# Fitting a nanobody to a cadherin domain-containing protein

An aspartate on a target loop was the most distinctive residue of this site: in the starting model, charged, polar and nonpolar side chains of the binder all met around it. The target was a cadherin domain-containing protein from unclassified Caudoviricetes, and the binder was a nanobody. Every structure and every effect on binding came from a computer model and its assessment of the interface, with nothing measured.

Target sequence: MSRLQTRPKIGLKFNLSKLGTKAVYSGAIIALSNSSVAESALVGATIGSLSVYGGRGTYVFTISEDLDDKFVISGSSLNLENTVDFETKTSHSVTIRASNGVDHFVERNFVIAVTDVVE

Starting nanobody: QVQLVESGGGVVQPGRSLRLSCAASGFTISNRNMGWYRQAPGKQRELVASIYSGDGETNYADSVKGRFTISRDNSKNTMYLQMNSLKPEDTAVYYCAKIVSYKTGRASYWGQGTQVTVSS

Co-folded model of the target and the binder:
């Protein structure tokens, strides 16, 4: 969407065209080994491992969208950057980009569920 | 405590160079998408350079491409902006921040900013 500006931020604009020039390899799928995180998890906790099925070569993972600012990637690991709270929000979306650095990338959105921890 | 501190701003003549620094504490910059933003008087803050966490791919606004270079020194947890061939239109407060969304332009962990003034 070239019209993703749903409301002004503190004067920030960015040209989205920087994301769209590599070919999409339609046979490749990003997988995440676990898509849930306990509300008791500490910052730095590993949520799951990222991989690409049906791809070509070695992929580098980055986050392209994390509106709630909850996640960070370390190598092929999706980790918690900020604490989560089941009573505040029960899930968070994150869009992962995997690029082979040469001729294509794929993206996939994941919904990371927050699990309620009863003491 | 998370903190970003910009430095290196100043008053320079057109055609000169400046190097901005962004020292980070409380988090590691090497595995976050980081950016330099600027805000001129009466204008919205704009992203001028970014560096991806993974492969370190850099991107630049068209207005600075070829003149500005973003880099980082992971051992010092510090990001830099080398600004060459400065023009009066580069006059702005420059901020570093962690990029949250490339689609919307949202960022977090804003620094206090450093003033760059280019005038003859």
């Amino acid at each position: 969407m070239s019209r993703l500006q749903t409301r002004p931020k503190i004067g920030l604009k960015f040209n989205l065209s920087k994301l769209g020039t590599k070919a999409v390899y339609s046979g490749a799928i990003i997988a995440l080994s676990n898509s849930s995180v306990a509300e008791s998890a500490l910052v730095g906790a590993t949520i799951g491992s990222l991989s690409v099925y049906g791809g070509r070569g070695t992929y580098v993972f980055t986050i392209s969208e994390d509106l709630d600012d909850k996640f960070v990637i370390s190598g092929s690991s999706l980790n918690l950057e900020n604490t989560v709270d089941f009573e505040t929000k029960t899930s968070h979306s994150v869009t992962i980009r995997a690029s082979n650095g040469v001729d294509h990338f794929v993206e996939r959105n994941f919904v990371i569920a927050v699990t309620d921890v009863v003491e | 405590q998370v903190q970003l501190v910009e430095s290196g701003g100043g008053v320079v003549q057109p055609g000169r160079s400046l190097r901005l620094s962004c020292a980070a504490s409380g988090f590691t910059i090497s595995n976050r998408n980081m950016g330099w933003y600027r805000q001129a008087p009466g204008k919205q803050r704009e992203l001028v350079a970014s560096i991806y966490s993974g492969d370190g791919e850099t991107n630049y606004a068209d207005s600075v491409k070829g003149r500005f270079t973003i880099s980082r020194d992971n051992s010092k947890n510090t990001m830099y902006l080398q600004m060459n061939s400065l023009k009066p239109e580069d006059t702005a407060v420059y901020y570093c921040a962690k990029i949250v969304s490339y689609k919307t332009g949202r960022a977090s962990y804003w620094g206090q900013g450093t003033q760059v003034t280019v005038s003859s």

Residues were numbered sequentially along each chain, without an antibody numbering scheme. That aspartate was target Asp69, which shared the site with Glu81 and a stretch of strand and loop from Thr62 to Leu67. Each mutant was made from the baseline, meaning the best design up to that point.

## 1. Positions 98 and 104

The first mutant put isoleucine in place of both Lys98 and Thr104 in the binder's CDR3. Lys98 had formed salt bridges with target Asp69 and Glu81, while Thr104 only grazed target Leu67.

Predicted affinity fell, and the starting design remained the baseline. The model found no reliable placement for the mutant. Removing a positive charge from between acidic side chains was the likelier cause, though neither change was tested alone.

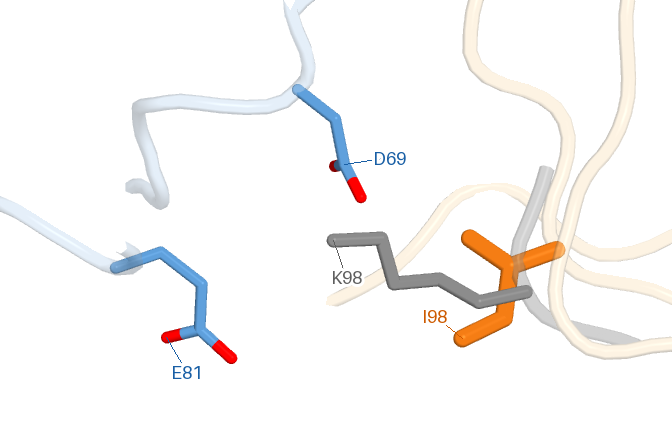
Isoleucine (orange) in place of binder Lys98 (gray), with target Asp69 and Glu81 (blue). Each close-up shows one of several predicted models, with close polar atoms joined by dashes; the text follows the consensus of the predictions, so the two can differ.

## 2. Positions 32 and 103

Next the binder received lysine in place of Arg32 and tryptophan in place of Lys103. Arg32, in CDR1, had rested on target Val72 and paired with Glu81. Lys103, in CDR3, had lain against target Glu65.

Predicted affinity stayed about level, so neither change was kept. The nanobody sat differently, with Lys32 bridging to target Asp69 and Glu81 and hydrogen-bonding to the Phe71 backbone. Trp103 packed against target Glu107 and hydrogen-bonded to it. Lysine probably preserved the attraction to the acidic patch.

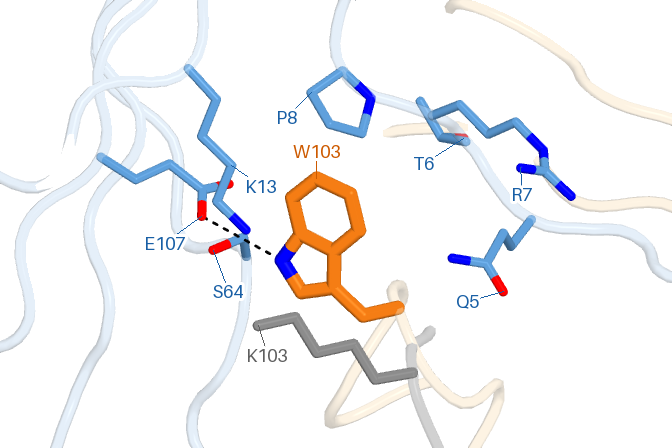
Tryptophan in place of binder Lys103, with target residues including Ser64 and Glu107, and the old binder overlaid on the new pose.

## 3. Positions 59 and 105

This mutant carried aspartate in place of Asn59 in CDR2 and glutamate in place of Gly105 in CDR3. Neither original residue had a lasting contact with the target.

The pair was computed to be roughly neutral, and the baseline stood. In a shifted pose, Asp59 brushed target Leu4, Pro8 and Ile10, and binder Ser101 settled against target Glu65. Glu105 found no regular partner. The added charges were perhaps too peripheral to matter.

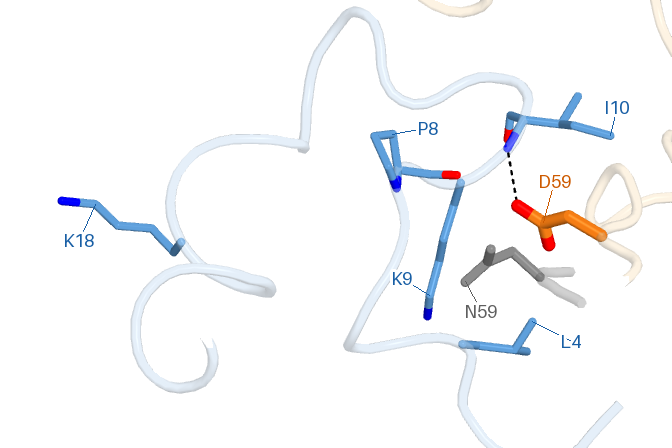
Aspartate in place of binder Asn59, with target residues including Leu4, Pro8 and Ile10.

## 4. Positions 32 and 59

Leucine went in place of binder Arg32, the partner of target Val72 and Glu81, and tyrosine in place of the unengaged Asn59.

These changes were predicted to destabilize the complex greatly and were dropped. No dependable pose emerged. Leucine could in principle pack against a valine but could not form a salt bridge, which made the lost charge a reasonable suspect.

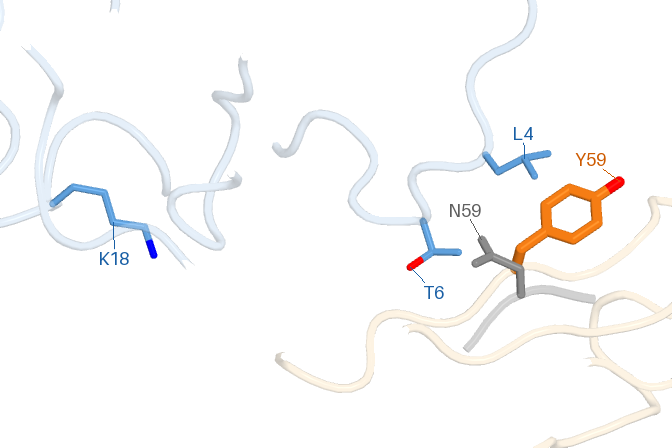
Tyrosine in place of binder Asn59, with target Leu4, Thr6 and Lys18.

## 5. Positions 52 and 53

The binder's CDR2 received arginine in place of Tyr52 and glycine in place of Ser53. The tyrosine had leaned on target Thr62, which the serine only just reached.

Predicted affinity rose, and this mutant became the baseline. The pose shifted, with Arg52 lying against both Thr62 and Arg97 of the target, while Gly53 stayed in faint contact with Thr62. Bringing positive charges together would ordinarily cost energy, but arginines can stack their flat ends, and binder Glu57, paired with target Arg97, may have offset the repulsion. Glycine may also have let the loop adjust, so the credit belonged to the pair.

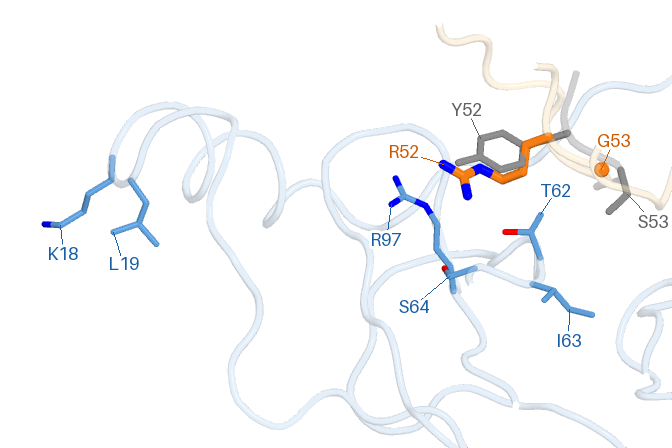
Arginine in place of binder Tyr52 and glycine in place of Ser53, with target residues including Thr62 and Arg97.

## 6. Positions 32 and 53

The new baseline was given glutamate in place of Arg32 and histidine in place of Gly53. Arg32 had engaged target Val72 and Glu81, and Gly53 had skimmed target Thr62.

The combination was computed to be strongly unfavorable and was discarded. Its binding geometry was uncertain. A glutamate facing target Glu81 would plausibly turn attraction into repulsion, and histidine may have crowded the strand.

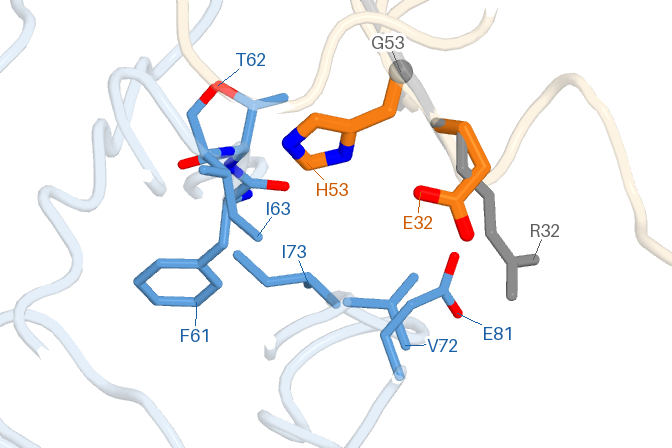
Glutamate in place of binder Arg32 and histidine in place of Gly53, overlaid on the earlier pose, with target residues including Thr62, Val72 and Glu81.

## 7. Positions 33 and 106

Here the binder had phenylalanine in place of Asn33 and tyrosine in place of Arg106. Asn33, in CDR1, had hydrogen-bonded to the backbone of target Ile63. Arg106, in CDR3, had lightly touched target Leu67.

Predicted affinity fell steeply, leaving the baseline unchanged. The pose moved, Phe33 scarcely reached Ile63, and Tyr106 held no lasting contact. Binder Arg32 left target Val72 for salt bridges with Asp66 and Asp69 and a bond to the Phe71 backbone, while binder Asp55 lost target Val60. The new salt bridges apparently could not make up for the disruption, which may have begun with phenylalanine's inability to bond to the strand.

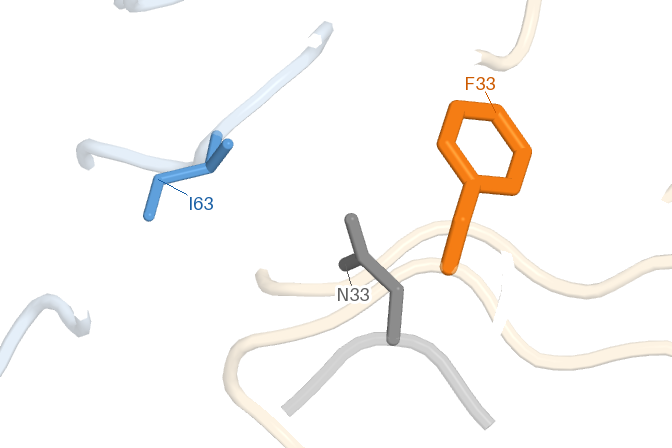
Phenylalanine in place of binder Asn33, with target Ile63.

## 8. Positions 32 and 101

Leucine in place of binder Arg32 now came with lysine in place of Ser101. The arginine had contacted target Val72 and Glu81, and the CDR3 serine had hydrogen-bonded to target Glu65.

The mutant was predicted to destabilize the complex severely and was set aside. It could not be placed with confidence. Lysine might have suited a glutamate in charge, but any such benefit was impossible to separate from the loss of Arg32.

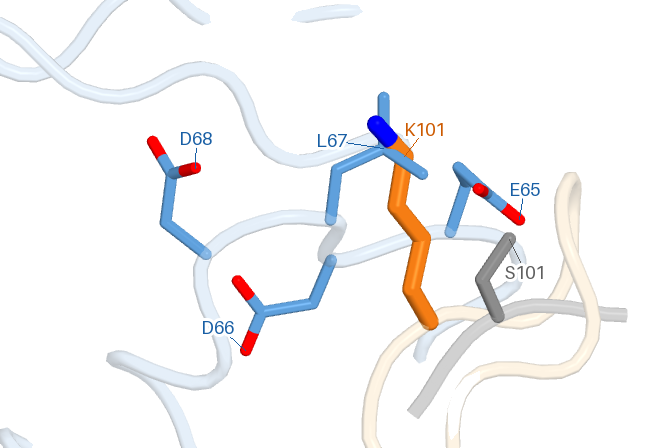
Lysine in place of binder Ser101, overlaid on the earlier pose, with target Glu65, Asp66, Leu67 and Asp68.

## 9. Positions 52 and 103

The changes were leucine in place of binder Arg52, which had lain on target Thr62 and Arg97, and threonine in place of Lys103, which had rested on target Glu65.

Together they were computed to be unfavorable, and the baseline held. Leu52 kept only Arg97, and Thr103 brushed target Phe14 and Glu65. In the shifted pose, binder Glu57 paired with target Lys22 and binder Tyr102 made a backbone bond with target Ser64, but binder Asp55 left target Val60. Thinner packing around Thr62 and Glu65 may have outweighed the gains.

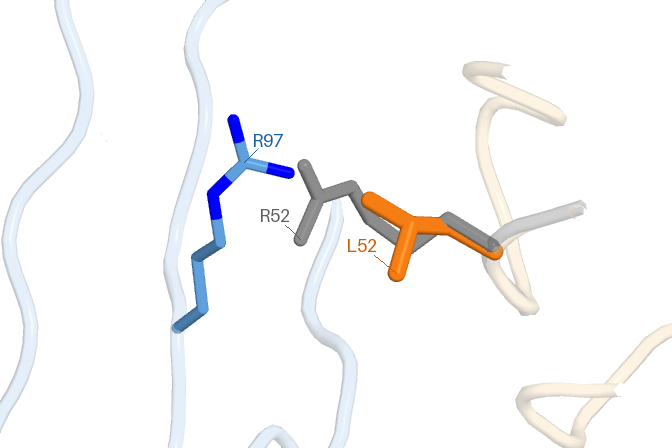
Leucine in place of binder Arg52, with target Arg97 and the old binder overlaid on the new pose.

## 10. Positions 31 and 52

This mutant had leucine in place of Asn31 and tyrosine in place of Arg52. Asn31, in CDR1, had hydrogen-bonded to the backbone of target Ile73, while Arg52 had touched target Thr62 and Arg97.

Predicted affinity fell, and neither change was carried forward. Although the pose shifted, Tyr52 retained the arginine's packing partners. Leu31 merely grazed target Val72, Ile73 and Ser74, so the missing hydrogen bond offered one likely explanation.

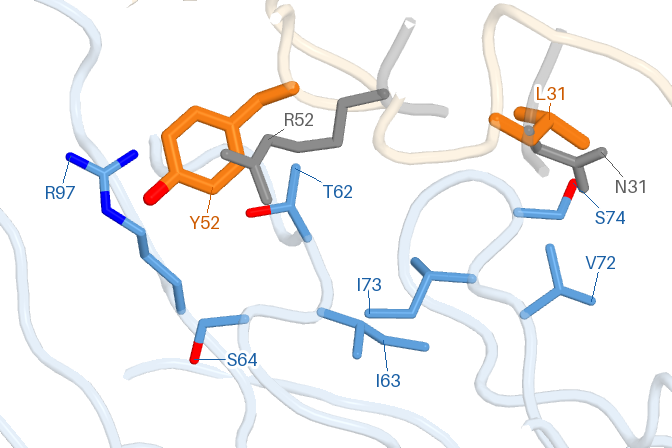
Tyrosine in place of binder Arg52 and leucine in place of Asn31, with target residues including Thr62, Ile73 and Arg97.

## 11. Positions 33 and 101

The binder then took tryptophan in place of Asn33 and asparagine in place of Ser101. The old residues had hydrogen-bonded to the target's Ile63 backbone and Glu65, respectively.

A large fall in predicted affinity ruled the pair out. The model gave no trustworthy arrangement to inspect, but tryptophan was plausibly too bulky for a position so close to the target backbone.

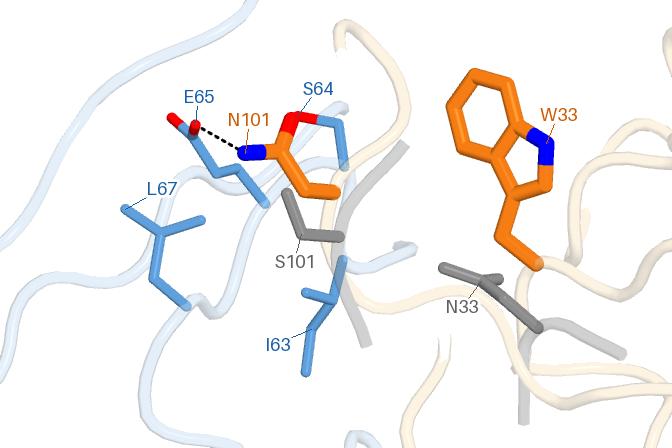
Asparagine in place of binder Ser101 and tryptophan in place of Asn33, with target Ile63, Ser64, Glu65 and Leu67.

## 12. Positions 31 and 98

Glutamine went in place of binder Asn31, which had bonded to the target's Ile73 backbone, and histidine in place of Lys98, which had bridged target Asp69 and Glu81.

The changes were predicted to destabilize the complex and were not kept. Gln31 made only glancing contact around Ile73, and His98 offered a hydrogen bond to Asp69 without the salt bridges. Glutamine's longer side chain probably misplaced the amide, while histidine, mostly uncharged at neutral pH, seemed a poor substitute for lysine.

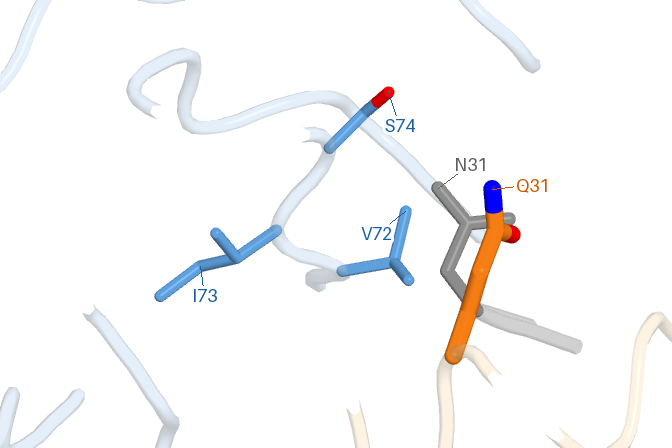
Glutamine in place of binder Asn31, with target Val72, Ile73 and Ser74.

## 13. Positions 53 and 101

Threonine in place of binder Gly53 was paired with tyrosine in place of Ser101. The glycine had skimmed target Thr62, and the serine had bonded to target Glu65.

This was computed to be highly unfavorable, so the baseline stayed. Without a credible pose, contacts could not explain the result. Both changes enlarged small residues, making crowding a possibility.

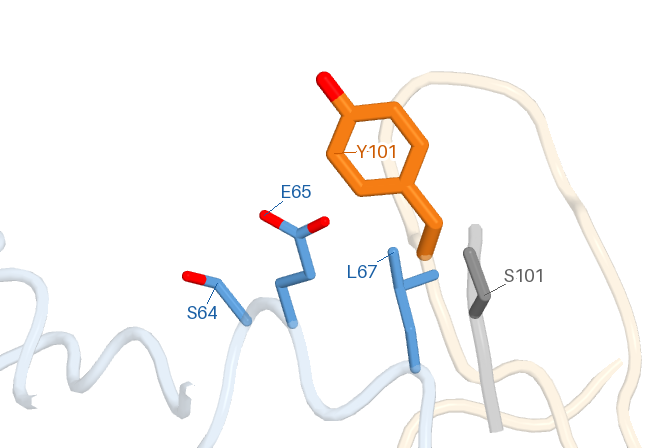
Tyrosine in place of binder Ser101, with target Ser64, Glu65 and Leu67.

## 14. Positions 52 and 53

The binder received phenylalanine in place of Arg52 and serine in place of Gly53. Arg52 had packed against target Thr62 and Arg97, with Gly53 just reaching Thr62.

Predicted affinity fell, and the arginine and glycine were retained. Phe52 lay against target Leu19 and Arg97, and Ser53 hydrogen-bonded to Thr62. As the pose moved, binder Tyr109 met target Glu81, but binder Asp55 and Val100 lost their packing on target Val60 and Leu67, respectively. Local gains apparently came at a cost elsewhere.

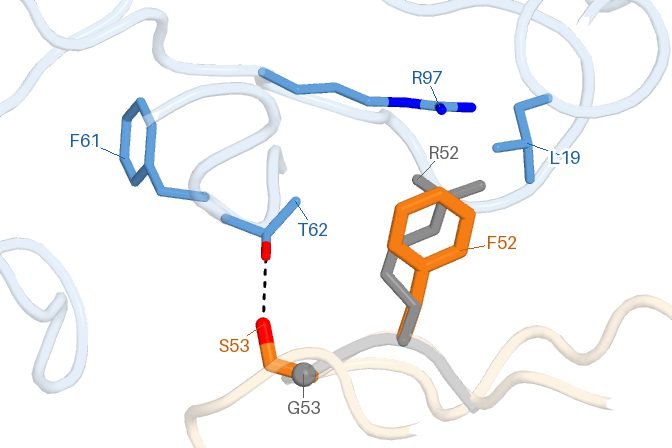
Phenylalanine in place of binder Arg52 and serine in place of Gly53, with target Leu19, Phe61, Thr62 and Arg97, and the old binder overlaid on the new pose.

## 15. Positions 58 and 102

This mutant put isoleucine in place of Thr58 in CDR2 and tryptophan in place of Tyr102 in CDR3. Thr58 had no persistent target contact, and Tyr102 had only brushed target Ser64 and Glu65.

The pair was predicted to stabilize the complex, and the mutant became the baseline. Trp102 packed against target Ser64, and their backbones hydrogen-bonded. Binder Ser101 also gained packing on target Glu65, although binder Asp55 left target Val60 and binder Glu57 lost its salt bridge to target Arg97. Since Ile58 remained unengaged, a closer fit of CDR3 seemed the likeliest reason, but an indirect contribution from isoleucine could not be excluded.

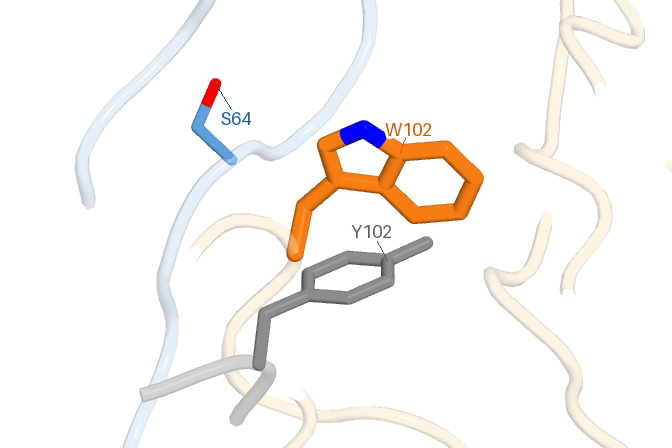
Tryptophan in place of binder Tyr102, with target Ser64.

## 16. Positions 32 and 33

The binder's CDR1 received tyrosine in place of Arg32 and leucine in place of Asn33. The arginine had engaged target Val72 and Glu81, and the asparagine the target's Ile63 backbone.

Predicted affinity fell sharply, and the baseline was kept. No convincing pose was found, plausibly because a salt bridge and a backbone hydrogen bond were removed together.

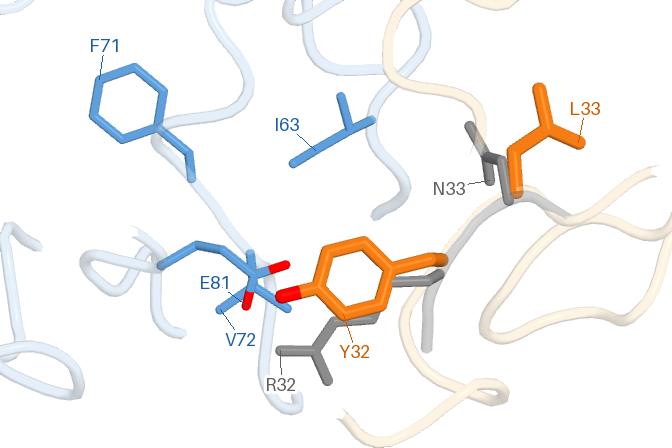
Tyrosine in place of binder Arg32 and leucine in place of Asn33, overlaid on the earlier pose, with target Ile63, Phe71, Val72 and Glu81.

## What the predictions favored

The best design was mutant 15, with arginine in place of Tyr52, glycine in place of Ser53, isoleucine in place of Thr58 and tryptophan in place of Tyr102. Its predicted affinity was far above that of the starting nanobody, and its interface was modelled with confidence.

Final nanobody: QVQLVESGGGVVQPGRSLRLSCAASGFTISNRNMGWYRQAPGKQRELVASIRGGDGEINYADSVKGRFTISRDNSKNTMYLQMNSLKPEDTAVYYCAKIVSWKTGRASYWGQGTQVTVSS

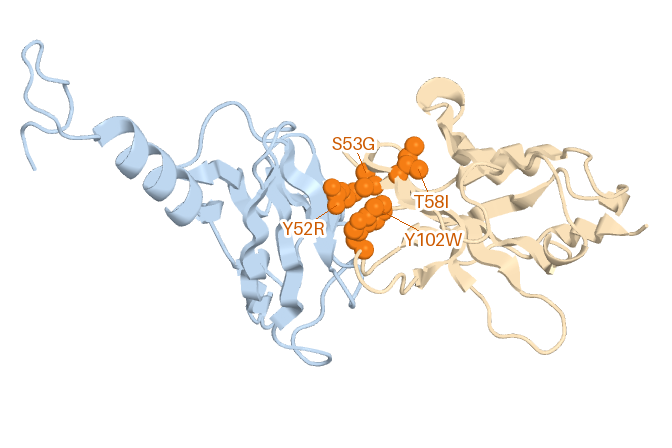
The whole final complex, with the target pale blue, the binder pale orange and the side chains that differ from the start as orange spheres.

The predictions favored positive charge facing the target's acidic patch, with binder Arg32 at Glu81 and Lys98 between Asp69 and Glu81. They also favored short amides at binder positions 31 and 33, bonded to the target backbone at Ile73 and Ile63. In CDR3, Val100 and Trp102 combined packing with backbone bonds to target Asp66 and Ser64, while the small, polar Ser101 and Ser108 bonded to target Glu65 and Asp69. Val100 and Ser108 were never varied. In CDR2, Arg52 with Gly53 was the preferred combination beside target Thr62 and Arg97.

Because changes always came in pairs, lessons about single positions remained inferences. Within that limit, the predictions argued against removing the positive charge at binder position 32 or 98, replacing the asparagine at 31 or 33, or putting larger side chains at 53 or 101.